Q: The target is an SRPBCC domain-containing protein from Actinomycetes.

Target sequence: MTGITADGIEIDRFFEASPAEVFEAWTTPQHFARWFGGNTIEVPLDQLDFAPEIEGTWKATMVLPDGNTINWAGDFLEIVPNERFVFTLTDNPAEPQRAAVVVTLAPANEDGVDGTLIHFSQETPGFAPDQQAAALAGWQGFLDDLLPGQA

Starting binder: SPDLEVEVRRIPGEGDEPDRLEVRVRWPDGEEDVVAASLTSDEVVVTILYDEELDVVYVMVLIGDKLILYVFRKGRRPYAFYFNAENVTPPQ

Predicted starting complex, target first:
Amino acid sequence: MTGITADGIEIDRFFEASPAEVFEAWTTPQHFARWFGGNTIEVPLDQLDFAPEIEGTWKATMVLPDGNTINWAGDFLEIVPNERFVFTLTDNPAEPQRAAVVVTLAPANEDGVDGTLIHFSQETPGFAPDQQAAALAGWQGFLDDLLPGQA
Amino acid sequence: SPDLEVEVRRIPGEGDEPDRLEVRVRWPDGEEDVVAASLTSDEVVVTILYDEELDVVYVMVLIGDKLILYVFRKGRRPYAFYFNAENVTPPQ
């Protein structure tokens, strides 16, 4: 179920790809840098620190169209290969409290096509309604670009 | 592009609700994409940028201390980033 909930946002999405392929797209720095900007906003690899392991951290620079930057940061809280990962995400690296993102992957078949069903959720404590809508739209846009050559 | 249009309009709020800022992109083939944001401040700055190579319209809306970046791609749903303006770092 895709939408805004009491606790944040949720997205269900089917990919015609194996759980391992979907997991790799999310956990490999080169792939992450490609889609974490919707293929329209630059995330330079040379400024990406991405260590997807339990208690690992990540940092990414996002270059906005006007040349300004956003400095993303987070922690990896849980990683189960090909099944689940939990991480945090903030645009204020100095902020100590960081909301969690949960992604689960399961093998699925939709209309006779084998693939992977992702369930994505992000906590949005204190988000204004417009901020929740932006988060939902942003993640849907990123997921549209998660796997090249797929819708 | 001469046939690409971006329109920004203020839509009056109902009752106690704030006005909204509507951003509409009309593509050369007549298709439109629309987004909107609540105007929680009278201080509003809109910047529109077009990347001809990617065929992408960026609309940056600063409302008080919040920055929204809308990204419009032909044939794709528009998406957005929502930042605190203080977290935006200038180049050099």

A: All structures and binding effects discussed here are computed predictions rather than measurements.

Q: The binder's Arg20, on its second strand, has no steady hold on the target. How does Arg20→Asn change affinity?

A: The prediction is about the same, so the parent sequence, the best so far, stands. Asn20 makes no lasting contact either, which suggests this charge contributes little.

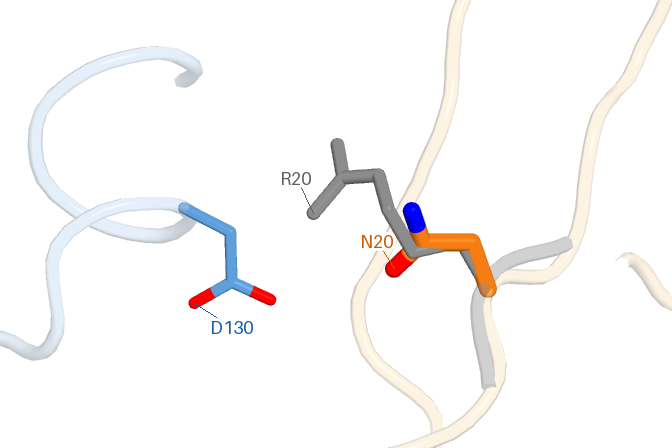
Arg20→Asn with target Asp130, showing the old side chain in gray, the new in orange and the target in blue. Dashes in these pictures mark polar contacts in a single prediction; the description keeps to bonds found in a majority of the models.

Q: Binder Leu69, on strand six, rests against the target's Ile41 and Pro65. What does Leu69→Gly do to affinity?

A: It reduces predicted affinity and is dropped. Gly69 loses both contacts, and binder Val71 slips off target Thr40. Removing the side chain probably leaves a hydrophobic gap and loosens the strand.

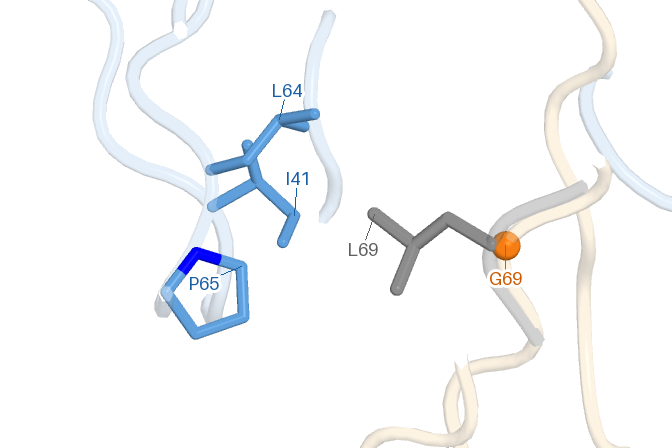
Leu69→Gly with target Ile41, Leu64 and Pro65.

Q: On strand seven, binder Phe81 meets the target's Ile41, Met62 and Phe142. After Phe81→Leu, is binding more or less avid?

A: More avid in the model, and this becomes the parent sequence. Leu81 keeps the same partners, so contacts alone don't explain the gain. A smaller, flexible side chain may fit this hydrophobic patch more comfortably than a ring.

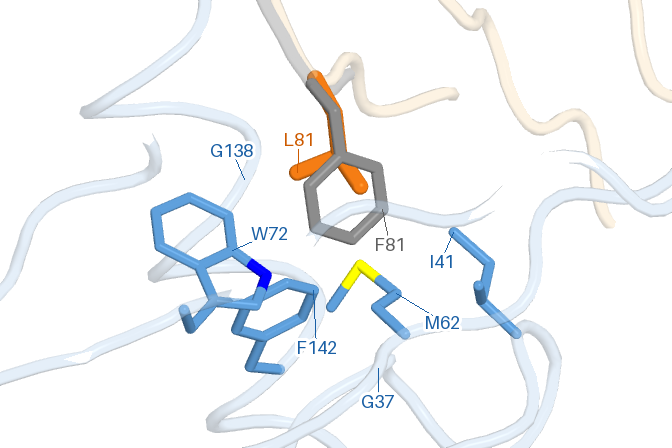
Phe81→Leu among target residues including Ile41, Met62 and Phe142.

Q: Binder Val45, on strand four, has no regular target partner. Tell me whether Val45→Thr gains or loses affinity.

A: Neither, by prediction, and the swap is not kept. Threonine has a similar shape and also stays clear of the target.

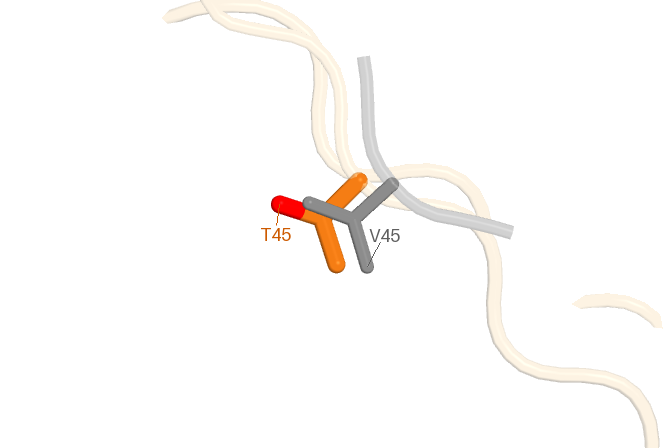
Val45→Thr, with no target residue close enough to draw.

Q: In the binder's tail, Asn87 hydrogen-bonds to target Asp91 and lies against Asn92, while Val88 touches target Asn68 and Ile70. Does Asn87→Gln with Val88→Leu sacrifice binding strength?

A: Yes, predicted strength falls sharply, and the pair is discarded. Leu88 keeps valine's partners, but Gln87 retains only Asn92, and binder Phe83 also loses target Asp91. The longer side chains may displace the tail, though their effects can't be separated here.

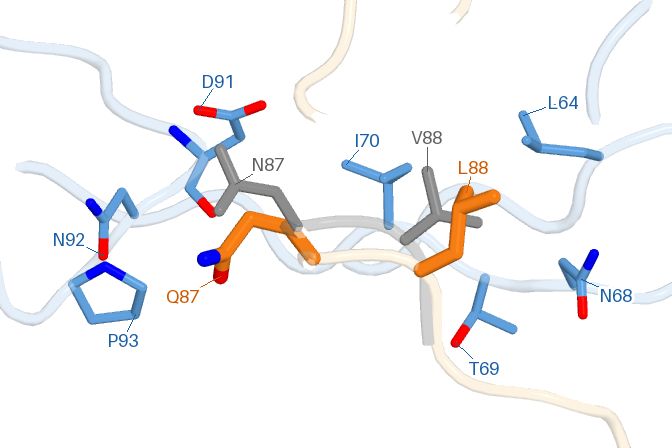
Asn87→Gln and Val88→Leu near target Asn68, Ile70, Asp91 and Asn92.

Q: Binder Asp55, on strand five, makes no consistent target contact. How does Asp55→Asn change affinity?

A: Computed affinity hardly moves, so Asp55 stays. Asn55 finds no partner either, and the charge seems unimportant to the interface.

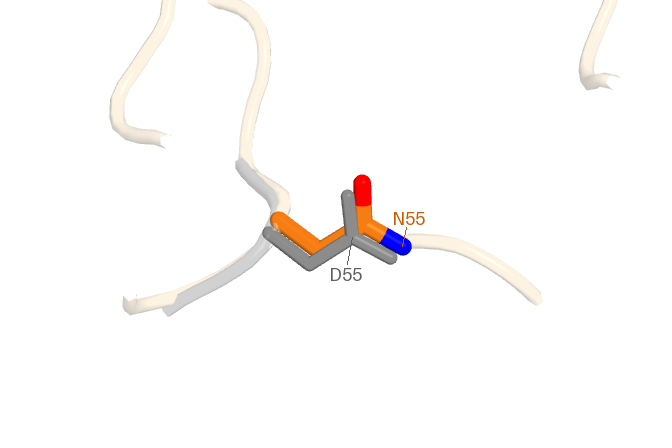
Asp55→Asn, with no target residue within drawing range.

Q: Further along that strand, binder Met60 sits against target Leu64 and Asp66, and Val88 still meets target Asn68 and Ile70. What does Met60→Asn with Val88→Met do to affinity?

A: It greatly reduces predicted affinity, and neither is kept. Met88 holds the same partners, but Asn60 only grazes Asp66, and binder Leu69 loses target Ile41 and Pro65. A short polar side chain probably covers Leu64 poorly, although extra bulk at 88 may share the blame.

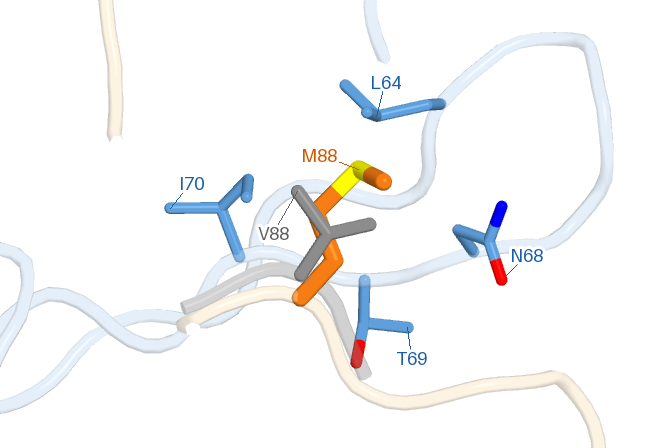
Val88→Met with target Leu64, Asn68, Thr69 and Ile70.

Q: Binder Arg77, in a loop, has no steady target contact in this parent sequence. Binder Thr89 pairs backbones with target Thr69 and hydrogen-bonds to Asn71. After Arg77→Pro with Thr89→Asp, is binding more or less avid?

A: Less avid, the model says, so both are dropped. Asp89 keeps both bonds and Pro77 makes no lasting contact, but binder Arg73 loses its bond to the target's Gly38 backbone. Proline may distort the loop, or the more negative charge may suit this acidic target poorly.

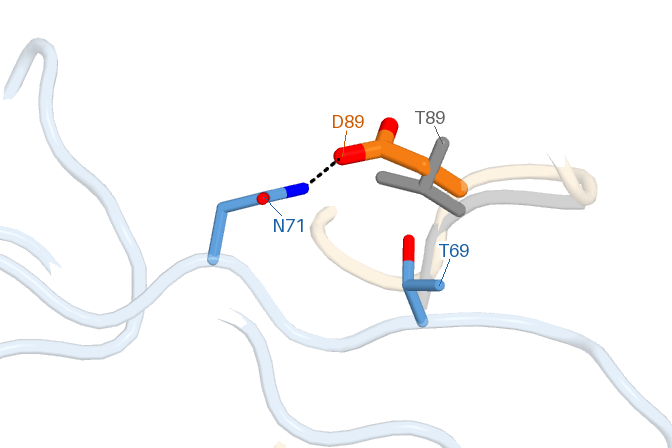
Thr89→Asp with target Thr69 and Asn71.

Q: Binder Leu69 rests on target Ile41 and Pro65, and binder Pro91, in the tail, on target Gly67 and Asn68. Tell me whether Leu69→Val with Pro91→Thr gains or loses affinity.

A: It gains predicted affinity, and both enter the parent sequence. Val69 keeps only Pro65, which binder Met60 now also reaches. Thr91 stays against Gly67 and adds a backbone hydrogen bond to Asn68. Valine favors strands, and threonine has the backbone NH that proline lacks, so either could help.

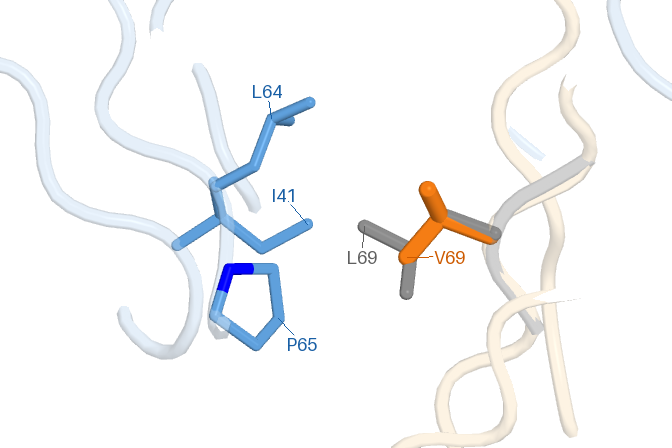
Leu69→Val with target Ile41, Leu64 and Pro65.

Q: Binder Leu54, in a loop, just brushes target Asn39 and Thr40. Does Leu54→Ile sacrifice binding strength?

A: No, modelled strength is roughly preserved, and the parent sequence stands. Ile54 only skims Thr40, so branching probably matters little at this edge.

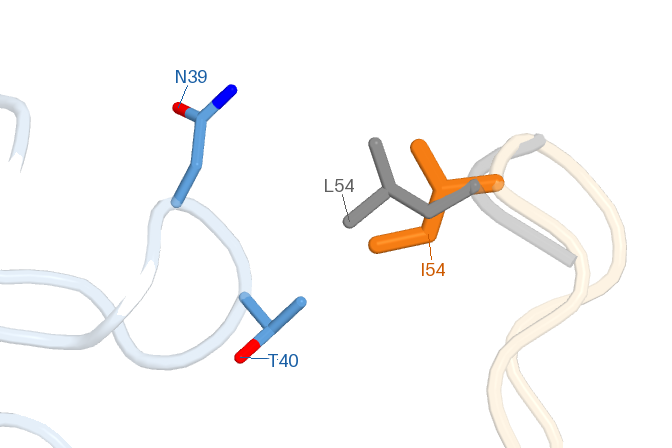
Leu54→Ile with target Asn39 and Thr40.

Q: Binder Tyr79 hydrogen-bonds to target Thr40 and the Gly37 backbone, and lies along a target helix at Ala137, Gly138, Gly141 and Phe142. Binder Ala80 touches target Ala134. How does Tyr79→Phe with Ala80→Met change affinity?

A: Predicted affinity is about level, and the pair is not adopted. Phe79 loses both hydrogen bonds and Ala137, while Met80 reaches Ala134 and Ala137. The ring may matter more than the hydroxyl, or methionine may offset the loss.

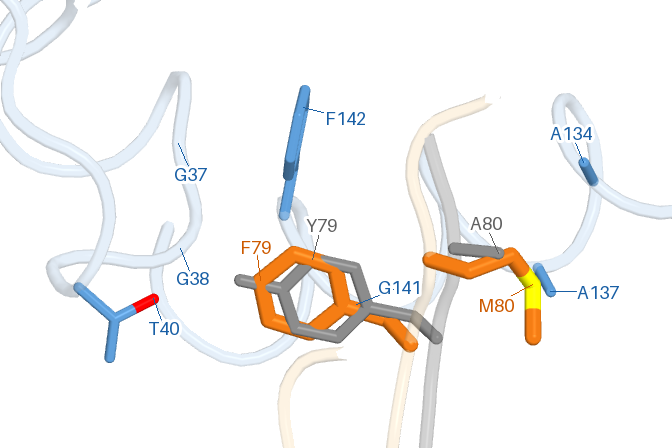
Tyr79→Phe and Ala80→Met near target Gly37, Thr40, Ala134, Ala137 and Phe142.

Q: Binder Leu49, on strand four, leans on the target's Pro65 and Asp66. What does Leu49→Met do to affinity?

A: It leaves computed affinity much as it was, so Leu49 remains. Met49 covers the same residues, suggesting that either nonpolar side chain serves.

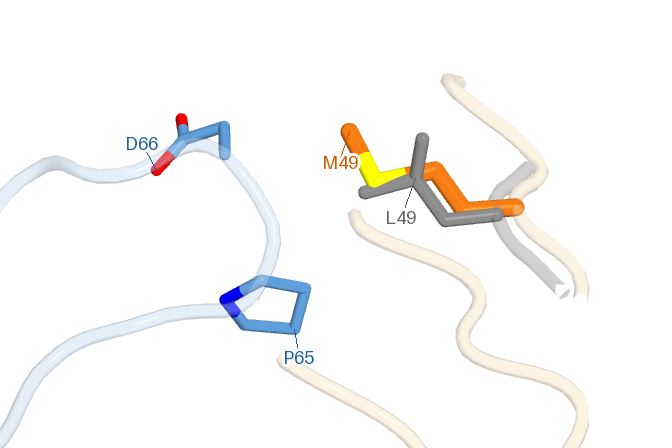
Leu49→Met with target Pro65 and Asp66.

Q: Binder Val88 now touches only target Asn68. After Val88→Leu alone, is binding more or less avid?

A: Less avid, by prediction, and valine stays. Leu88 shifts to target Ile70, while binder Met60 and Val69 lose target Pro65, and binder Val71 loses target Ile41. The extra bulk seems to disturb packing elsewhere, which may partly explain the earlier pairs that enlarged this residue.

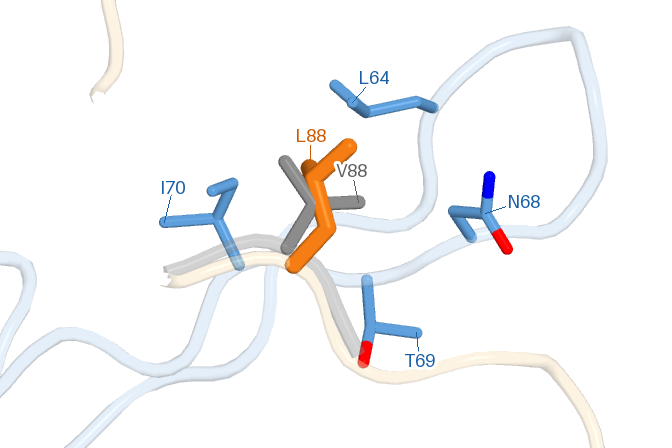
Val88→Leu with target Leu64, Asn68, Thr69 and Ile70.

Q: Binder Tyr79 spans the target's Gly37 loop and the helix around Gly138. Binder Phe83, on the same strand, contacts target Ile70, Trp72 and Asp91. Tell me whether Tyr79→Asp with Phe83→Asp gains or loses affinity.

A: It loses a great deal of predicted affinity and is discarded. The model finds no reliable binding arrangement, so new contacts can't be described. Replacing two rings with carboxylates probably removes packing and puts charge against largely nonpolar surfaces, but neither swap is isolated.

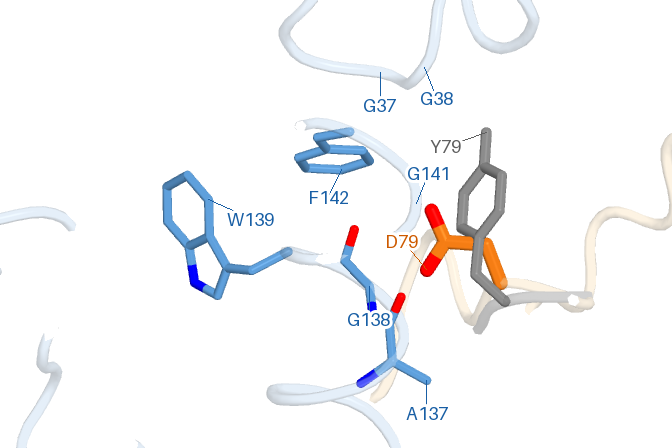
Tyr79→Asp, laid onto the parent sequence's pose, near target Gly37, Gly138, Gly141 and Phe142.

Q: Binder Arg73, in a loop, forms salt bridges with target Asp144 and Asp145, bonds to the Gly38 and Gly141 backbones, and touches Thr40. Does Arg73→Pro sacrifice binding strength?

A: No, predicted strength is about the same, though the swap is not kept. Pro73 gives up all those bonds and merely grazes Thr40, so the contacts don't explain the result. Perhaps competition from water makes the bonds worth little.

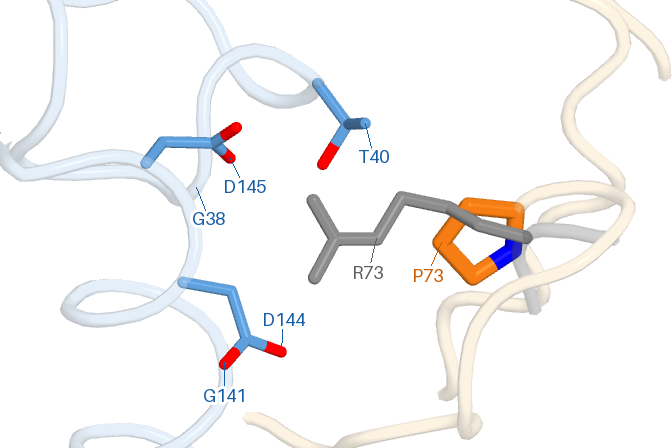
Arg73→Pro with target Gly38, Thr40, Gly141, Asp144 and Asp145.

Q: Binder Leu81 now nestles against target Ile41 and Phe142. How does Leu81→Val change affinity?

A: It lowers predicted affinity sharply, so leucine stays. Val81 reaches only Phe142, and binder Phe83 shifts from target Asp91 toward Met62 and Leu64. Valine is probably too short to fill the patch.

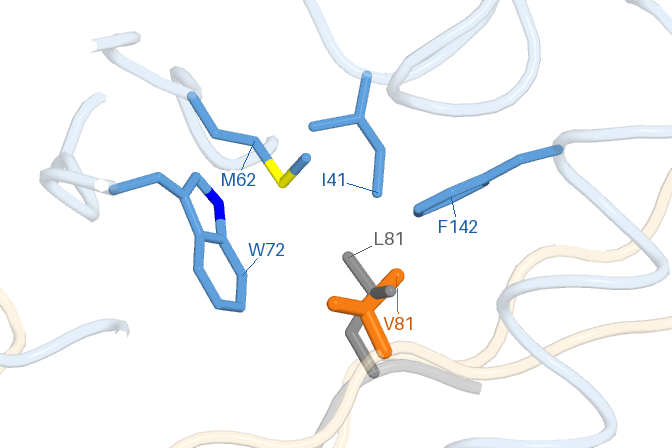
Leu81→Val with target Ile41, Met62, Trp72 and Phe142.

Q: In this parent sequence, binder Arg77 forms a salt bridge with target Asp144, touches Gln140 and sits near the like-charged Arg13. Binder Leu81 still meets target Ile41 and Phe142. What does Arg77→Ser with Leu81→Phe do to affinity?

A: It reduces modelled affinity greatly, and both are dropped. Ser77 loses hold of the target, while Phe81 adds target Gly37 and Met62. The ring may crowd the patch, consistent with leucine's earlier advantage, but the lost salt bridge could also count.

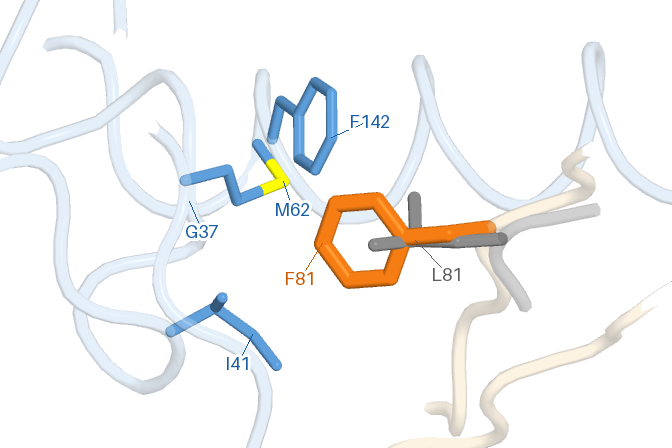
Leu81→Phe with target Gly37, Ile41, Met62 and Phe142.

Q: Which design is best overall?

A: The one carrying Leu69→Val, Phe81→Leu and Pro91→Thr. It is predicted to bind far better than the start, with a confidently modelled interface.

Final binder: SPDLEVEVRRIPGEGDEPDRLEVRVRWPDGEEDVVAASLTSDEVVVTILYDEELDVVYVMVLIGDKLIVYVFRKGRRPYALYFNAENVTPTQ

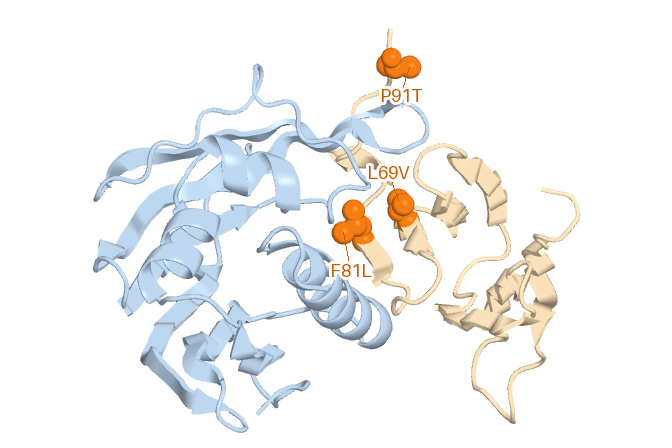
The final complex, with the target pale blue, the binder pale orange and the changed side chains as orange spheres.

Q: What does this target want from a binder?

A: The predictions favor a nonpolar strand face with closely fitted side chains. Binder position 81 does best with leucine against target Ile41 and Phe142, ahead of shorter valine or bulkier phenylalanine. Rings at binder 79 and 83 cover the target's Gly138 helix and its Ile70 and Trp72. Hydrophobic residues at binder 49, 60 and 69 cover the target's Leu64 to Asp66 stretch.

In the binder's tail, the predictions favor Asn87 bonded to target Asp91, a compact valine at 88, and backbone bonds from binder 89 and 91 to target Thr69 and Asn68. The evidence for 60, 79, 83, 87, 89 and 91 comes only from paired swaps.

They argue against glycine at binder 69, extra bulk at 88, and acids replacing both rings. Binder positions 20, 45, 54 and 55 tolerate the swaps tried, as does 73 despite its salt bridges.